# Mutating a nanobody against a HigA antitoxin

The target is a HigA family addiction module antitoxin from Enterobacteriaceae. Its site is mostly helical, with exposed aromatic side chains among charged residues and short loops.

Target sequence: MTEVYTPPAHPGEALGYELFRRGLSQAEAARLLGISAGILGRIMRETAGIAPTVAHRLELAGVGKAAEWLAMQNAFDLWRASFLNYSDVQPFPPRDVPARDVDRSE

The binder is a nanobody of 118 residues, numbered sequentially rather than by an antibody scheme, with binding loops CDR1, CDR2 and CDR3.

Starting sequence: QVQLQESGGGLVQAGGSLRLSCAASGSIPNIRVTGWYRQAPGKEREFVAAIYGRGKPEYADSVKGRFTISRDNAKNTVYLQMNSLKPEDTAVYYCAVLGLTEDSTIYWGQGTQVTVSS

Structure prediction before any mutation:
């Protein structure tokens, strides 16, 4: 982790660099990945995430590792979720609570 | 749809510096990659540097530490500061944009010549 906090980037940023560095348009990349141009476009515009199937297709196409694409997506999703309200969450009881309580008042 | 105009090329002695500019006009999507490629005589066009809309740049290994890409979003302009130039950097430098339209190839500028004399 860097000393300067930076919100996690959407995977579309990394994907954009990969297309640019390989000289691929969105349409060409979609064809090579076997996905619709619409799906790829939404990922590139950061209005949709990378699904596991797309992550596998990227790896099979020689573009990174599927797990790494999903890790980027997860980091982004967790960061975005951190701005929601969770005041309705209650803690679970501790693990390994005995099935039957023993009275310790005496 | 997007028009790219490069400037700043020229002749410079080895060890010198140049600053290239690429101005984009026309209808421009929100997020895209903008960058530079170069092509030396008899060689294939090669990636030099790129910047995504957040300003997190990437560089080819051969220029890392010597070249800096930056973007002025208010002017729709991308700059390539080239320091410690070597004769091997001699090439036509092309501004390029990966657009967000489905009909696009990468949009290319016309190129600007950079010549580094020894």
């Amino acid at each position: 982790m860097t000393e300067v906090y930076t919100p996690p980037a959407h995977p579309g940023e990394a994907l954009g660099y990969e297309l640019f560095r390989r000289g691929l348009s969105q349409a060409e990349a979609a064809r090579l990945l076997g996905i619709s141009a619409g799906i790829l476009g939404r990922i590139m515009r950061e209005t949709a995430g990378i699904a596991p199937t797309v992550a596998h297709r990227l790896e099979l196409a020689g573009v990174g590792k599927a797990a790494e694409w999903l890790a980027m997506q997860n980091a982004f999703d967790l960061w975005r979720a951190s701005f929601l309200n969770y005041s309705d969450v209650q803690p679970f009881p501790p693990r390994d609570v005995p099935a039957r309580d023993v009275d310790r008042s005496e | 749809q997007v028009q790219l105009q490069e400037s700043g090329g020229g002749l410079v002695q080895a060890g010198g510096s140049l600053r290239l500019s690429c101005a984009a006009s026309g209808s421009i999507p929100n997020i895209r990659v903008t960058g530079w490629y170069r092509q030396a005589p008899g060689k294939e066009r090669e990636f030099v540097a790129a910047i995504y809309g957040r300003g997190k740049p990437e560089y080819a290994d051969s220029v890392k530490g010597r070249f800096t890409i930056s973007r002025d979003n208010a002017k729709n302009t991308v700059y390539l500061q080239m320091n410690s130039l070597k004769p091997e950097d001699t090439a036509v430098y092309y501004c390029a944009v990966l657009g967000l339209t489905e009909d696009s190839t990468i949009y290319w500028g016309q190129g600007t010549q950079v010549t580094v004399s020894s």

All structures and binding changes here come from a computational model, and none is measured. Each variant mutates the current lead, the best binder so far.

## Glycine in place of Lys56, arginine in place of Tyr59

Problem: In CDR2, the Lys56 backbone hydrogen-bonds to target Tyr17, while Tyr59 grazes target Arg21. Do glycine at 56 and arginine at 59 favour binding or disfavour it?

Solution: Neither, the model suggests, so the lead stays. The new residues make no steady contact. Binder Tyr52 loses its hydrogen bonds while Arg32 and Arg54 gain polar contacts, changes that may cancel.

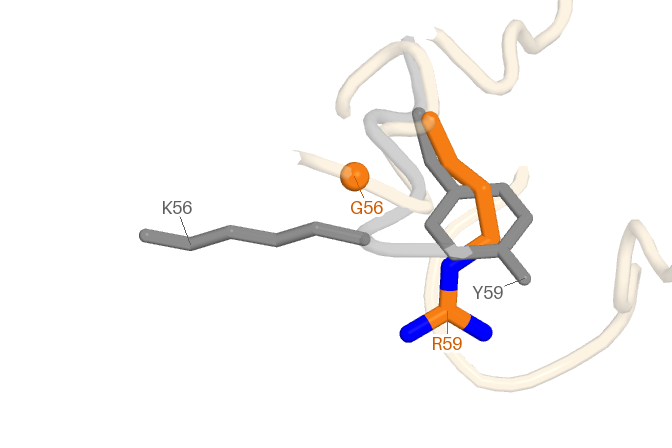
Glycine and arginine in place of Lys56 and Tyr59, with the old binder laid onto the new pose; old side chains are gray, new ones orange and target residues, where drawn, blue. Here and below, any dashes link polar atoms that lie close in one sampled model; the description keeps to bonds found in a majority of the models.

## Leucine in place of Gly35

Problem: Gly35 in CDR1 lightly touches target Phe20. Does the binder bind better with leucine here?

Solution: No, it is predicted to bind far worse, and the lead stays. The model cannot place this variant reliably. Glycine has no side chain, so leucine may fill space that the target's ring needs.

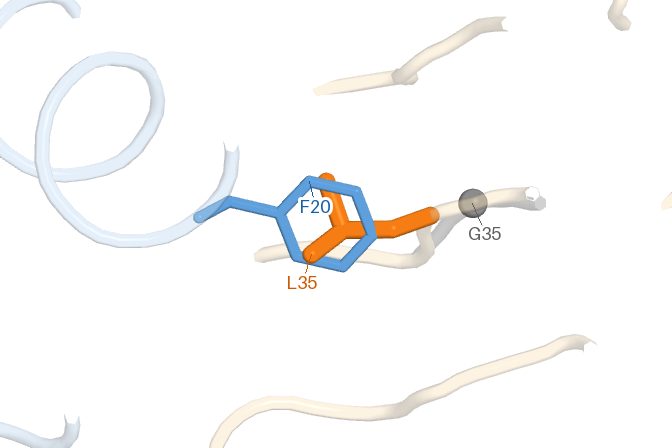
Leucine in place of Gly35, laid onto the earlier design's pose beside target Phe20.

## Isoleucine in place of Thr105

Problem: Thr105 in CDR3 just brushes target Ser25. How does an isoleucine variant fare against the current lead?

Solution: It fares worse in the prediction and is set aside. Isoleucine makes the same faint contact, so the contacts leave the loss unexplained.

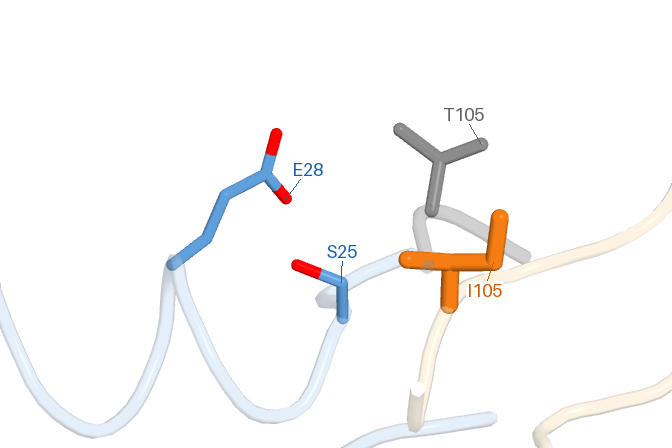
Isoleucine in place of Thr105, with target Ser25 and Glu28.

## Glycine in place of Ser104

Problem: Ser104 in CDR3 skims target Ser25 and Gln26. Consider glycine here. Does it raise, lower or preserve binding?

Solution: It raises predicted binding, and this variant becomes the current lead. Gly104 forms a backbone-to-backbone hydrogen bond with target Gln26. Binder Ile31 also meets target Arg45, and the binder's Tyr59 backbone bonds to target Arg21. Glycine's flexibility probably helps the two main chains approach.

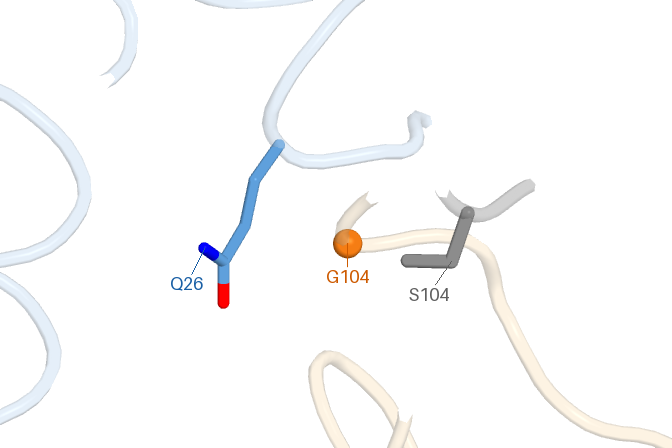
Glycine in place of Ser104, with target Gln26.

## Methionine in place of Leu98, proline in place of Gly104

Problem: In CDR3, Leu98 lies against target Leu19, Phe20, Ser25 and Met44, and Gly104 bonds to target Gln26. If I introduce methionine at 98 and proline at 104, does binding go down?

Solution: Yes, predicted binding drops sharply, and the lead stays. Met98 keeps only target Leu19 and Phe20. Pro104 bonds to target Ser25 and touches Ala27, but the Gln26 bond is gone. Poorer packing or a stiffer loop could be responsible; this variant cannot separate them.

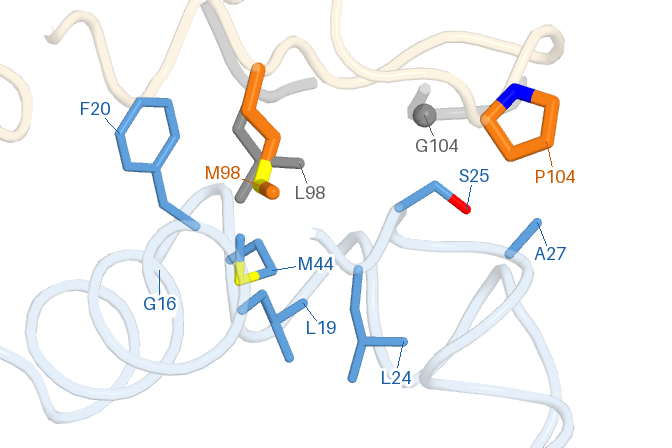
Methionine and proline in place of Leu98 and Gly104, with target Leu19, Phe20, Ser25, Ala27 and Met44.

## Phenylalanine in place of Glu58

Problem: Glu58 in CDR2 rests against target Tyr17 and forms a salt bridge with target Arg21. Would you keep a phenylalanine variant or drop it?

Solution: Drop it; modelled binding suffers badly. The ring touches both target residues, but the salt bridge disappears, as does binder Tyr59's bond to Arg21. Packing apparently cannot replace the charge pairing.

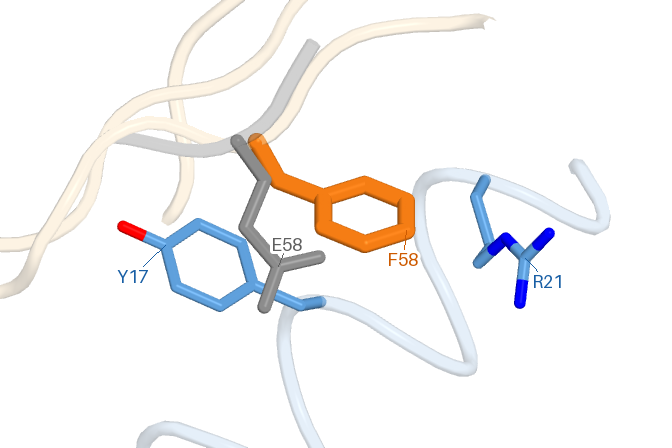
Phenylalanine in place of Glu58, with target Tyr17 and Arg21.

## Valine in place of Tyr52

Problem: Tyr52 in CDR2 contacts target Glu13 and Tyr17, hydrogen-bonding to that tyrosine through its backbone and to target Glu46 through its side chain. Does valine favour binding or disfavour it?

Solution: It strongly disfavours predicted binding, so the lead stays. Val52 keeps the packing partners but loses both bonds, and binder Tyr59 releases target Arg21. New contacts elsewhere, including a salt bridge from binder Arg32 to target Glu46, seem insufficient in this setting.

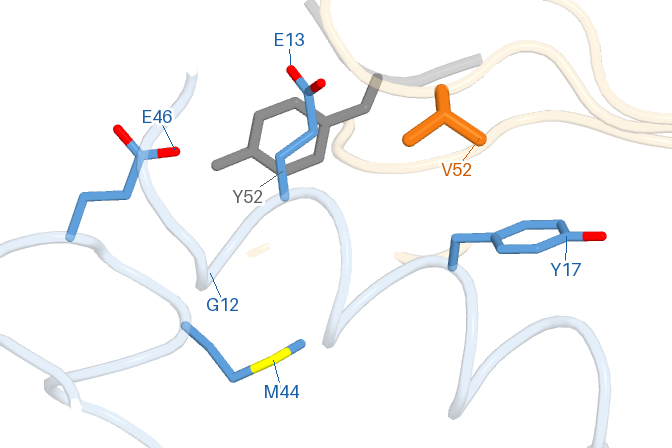
Valine in place of Tyr52, with target Glu13, Tyr17 and Glu46.

## Asparagine in place of Leu98

Problem: Leu98 sits among target Leu19, Phe20, Ser25 and Met44. Does the binder bind better with asparagine here?

Solution: No, computed binding is far worse, and the lead stays. No dependable pose emerges. A polar amide is probably a poor match for this largely hydrophobic patch.

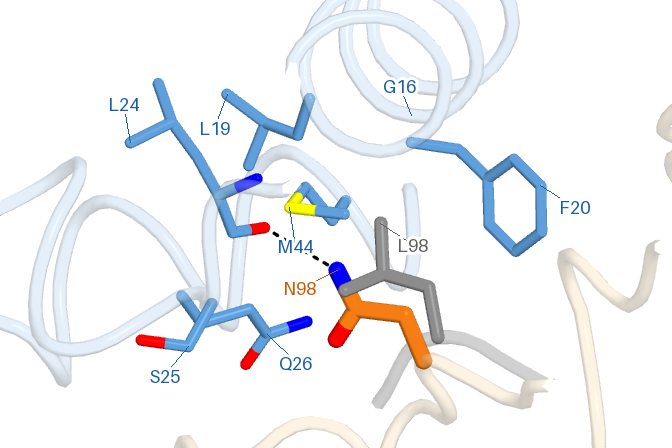
Asparagine in place of Leu98, with target Leu19, Phe20, Ser25 and Met44.

## Valines in place of Ala50 and Tyr52

Problem: In CDR2, Ala50 touches target Tyr17 and Phe20, while Tyr52 engages target Glu13, Tyr17 and Glu46. How does a variant with valine at both positions fare against the current lead?

Solution: It fares better in the model and becomes the current lead, carrying Gly104 along. Val50 touches both target rings. Val52 meets target Glu13, Gly16 and Tyr17 and retains the backbone bond to Tyr17. Binder Arg32 gains a salt bridge with target Glu46, and Gly104 a backbone bond with target Ala27.

Valine at 52 alone scores far worse, so Val50 makes the difference, perhaps by filling space that helps seat the smaller neighbour. Whether Val50 helps alone is untested.

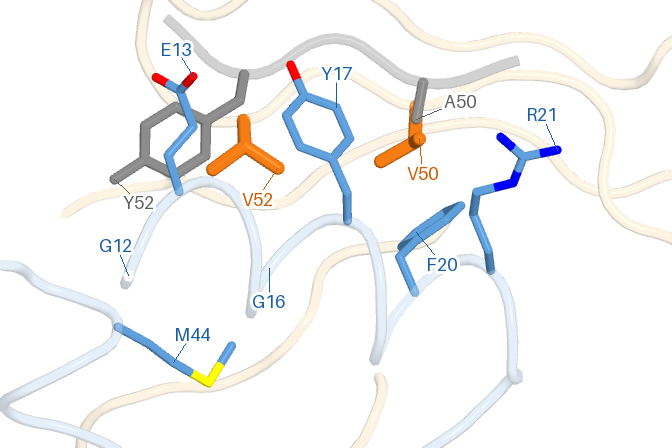
Valines in place of Ala50 and Tyr52, with target Glu13, Gly16, Tyr17 and Phe20.

## Lysine in place of Gly55, methionine in place of Leu98

Problem: Gly55 in CDR2 grazes target Glu13 and Tyr17, and Leu98 now rests on target Leu19. Consider lysine at 55 with methionine at 98. Do they raise, lower or preserve binding?

Solution: They greatly lower predicted binding, and the lead stays. Lys55 makes only glancing contacts. Met98 touches target Leu19 and Ser25, but binder Leu100 loses target Arg45 and Gly104 loses target Ala27. Methionine may unsettle CDR3, though neither variant containing it isolates its effect.

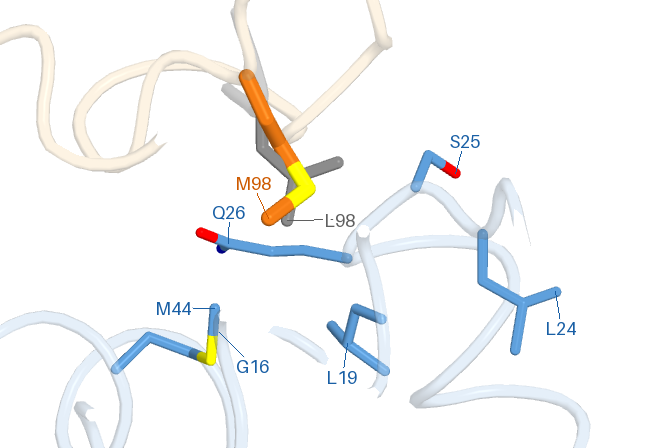
Methionine in place of Leu98, with target Leu19, Ser25, Gln26 and Met44.

## Isoleucine in place of Leu100

Problem: Leu100 in CDR3 lies against target Met44 and Arg45, and its backbone bonds to target Gln26 and Arg45. If I introduce isoleucine, does binding go down?

Solution: Yes, it drops in the model, so leucine stays. Ile100 keeps the other contacts but loses the Gln26 bond, and binder Ile106 leaves target Gly23. Branching nearer the backbone may shift the loop.

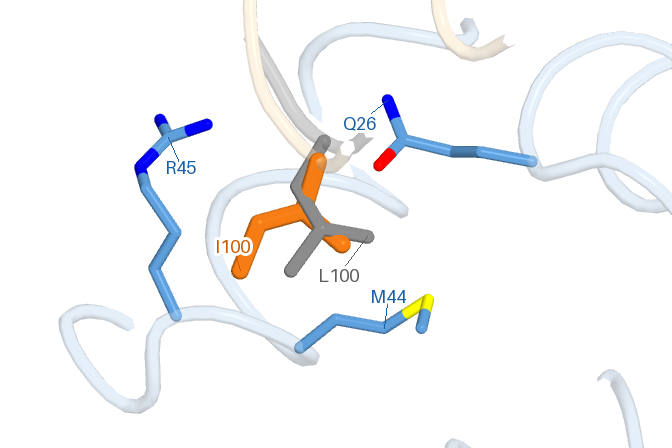
Isoleucine in place of Leu100, with target Gln26, Met44 and Arg45.

## Tryptophan in place of Ile51, arginine in place of Gly55

Problem: In CDR2, Ile51 and Gly55 both skim target Tyr17, and Gly55 also brushes target Glu13. Would you keep or drop a variant with tryptophan at 51 and arginine at 55?

Solution: Drop it; predicted binding suffers. Trp51 remains marginal, while Arg55 reaches target Ala9, Glu13 and Tyr17 and adds a backbone bond to the last. These gains do not explain the decline, and neither mutation can be singled out.

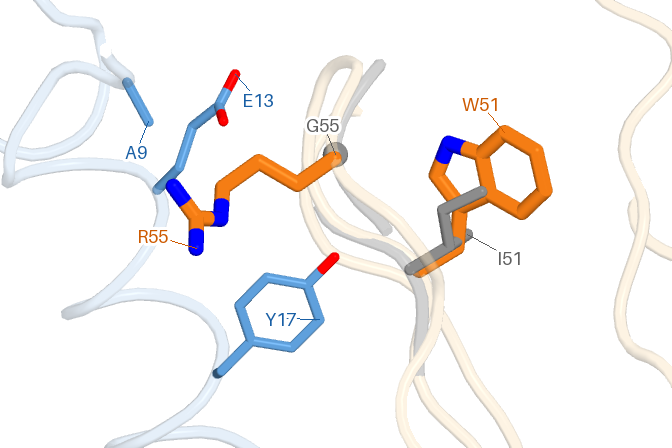
Tryptophan and arginine in place of Ile51 and Gly55, with target Ala9, Glu13 and Tyr17.

## Valine in place of Gly35

Problem: Gly35 still sits just within reach of target Phe20. Does valine favour binding or disfavour it?

Solution: It heavily disfavours computed binding, so glycine stays. As with leucine, there is no trustworthy pose, which suggests that even a modest branched side chain crowds the target's ring.

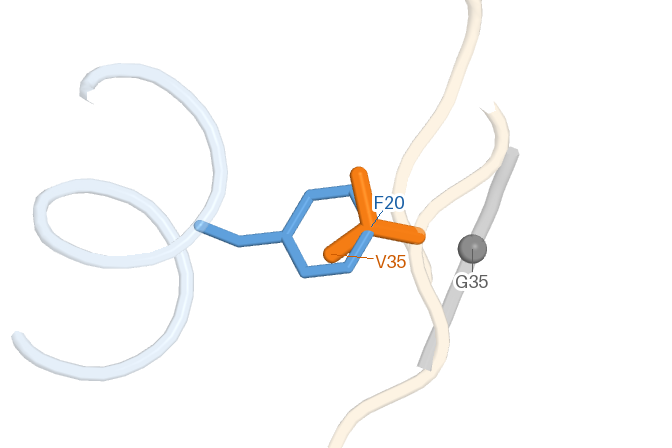
Valine in place of Gly35, laid onto the earlier design's pose beside target Phe20.

## Asparagine in place of Gly99

Problem: Gly99 in CDR3 makes slight contact with target Gln26. Does the binder bind better with asparagine here?

Solution: No, predicted binding is about the same, and the lead stays. Asn99 is equally peripheral, so its amide probably finds room but no useful partner.

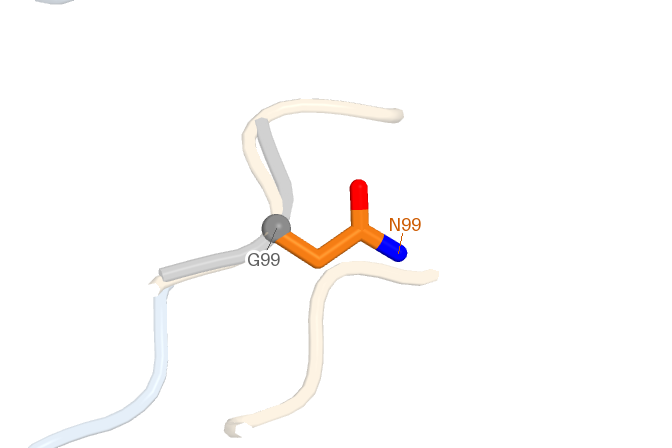
Asparagine in place of Gly99, with no target residue near enough to draw.

## Lysine in place of Arg54

Problem: Arg54 in CDR2 has no lasting contact with the target. How does a lysine variant fare against the current lead?

Solution: It fares about equally in the model and is not adopted. Lys54 only grazes target Glu13, so exchanging positive side chains here likely matters little.

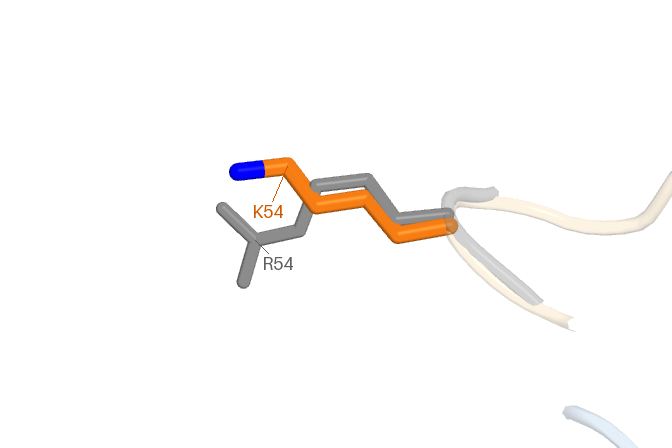
Lysine in place of Arg54, with no target residue near enough to draw.

## Alanine in place of Arg32

Problem: Arg32 in CDR1 forms a salt bridge with target Glu46 and bonds to the backbone of target Met44. Consider alanine here. Does it raise, lower or preserve binding?

Solution: It lowers predicted binding, so arginine stays. Ala32 makes no steady contact, and binder Leu100 loses its packing against target Met44 and its bond to target Arg45. The long, charged side chain seems to secure this edge of the interface.

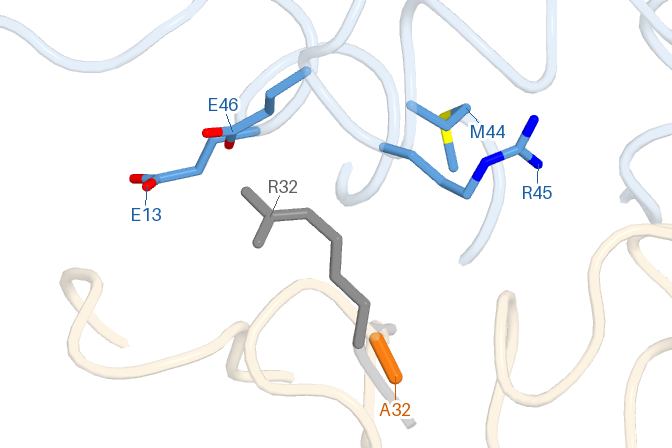
Alanine in place of Arg32, with target Glu13, Met44, Arg45 and Glu46.

## What this target wants from a binder

The best design carries valines in place of Ala50 and Tyr52 and glycine in place of Ser104. It is predicted to bind far better than the starting nanobody, with a confidently modelled interface.

Final sequence: QVQLQESGGGLVQAGGSLRLSCAASGSIPNIRVTGWYRQAPGKEREFVAVIVGRGKPEYADSVKGRFTISRDNAKNTVYLQMNSLKPEDTAVYYCAVLGLTEDGTIYWGQGTQVTVSS

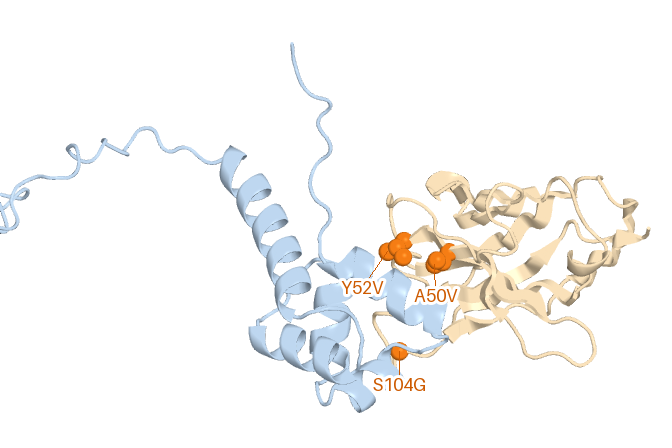
The final complex, with the target pale blue, the binder pale orange and side chains that differ from the start as orange spheres.

The predictions favour a close hydrophobic fit around target Tyr17 and Phe20, supplied by binder Val33, Tyr37, Phe47, Val50, Val52 and Ala96, with Gly35 apparently leaving room. Valine at 52 is favoured only alongside valine at 50. Complementary charges flank this core: binder Glu58 pairs with target Arg21, and binder Arg32 with target Glu46.

In CDR3, the model prefers leucine at 98 against target Leu19, leucine at 100 against target Met44 and Arg45, and glycine at 104 for backbone bonding near target Gln26 and Ala27. Lysine at 54 and asparagine at 99 are tolerated without gain.

The predictions argue against bulk at binder position 35, a polar residue at 98, removing either salt bridge, and isoleucine at 100 or 105. Methionine at 98, proline at 104 and large residues at 51 or 55 also merit caution, though each is tested only in a pair.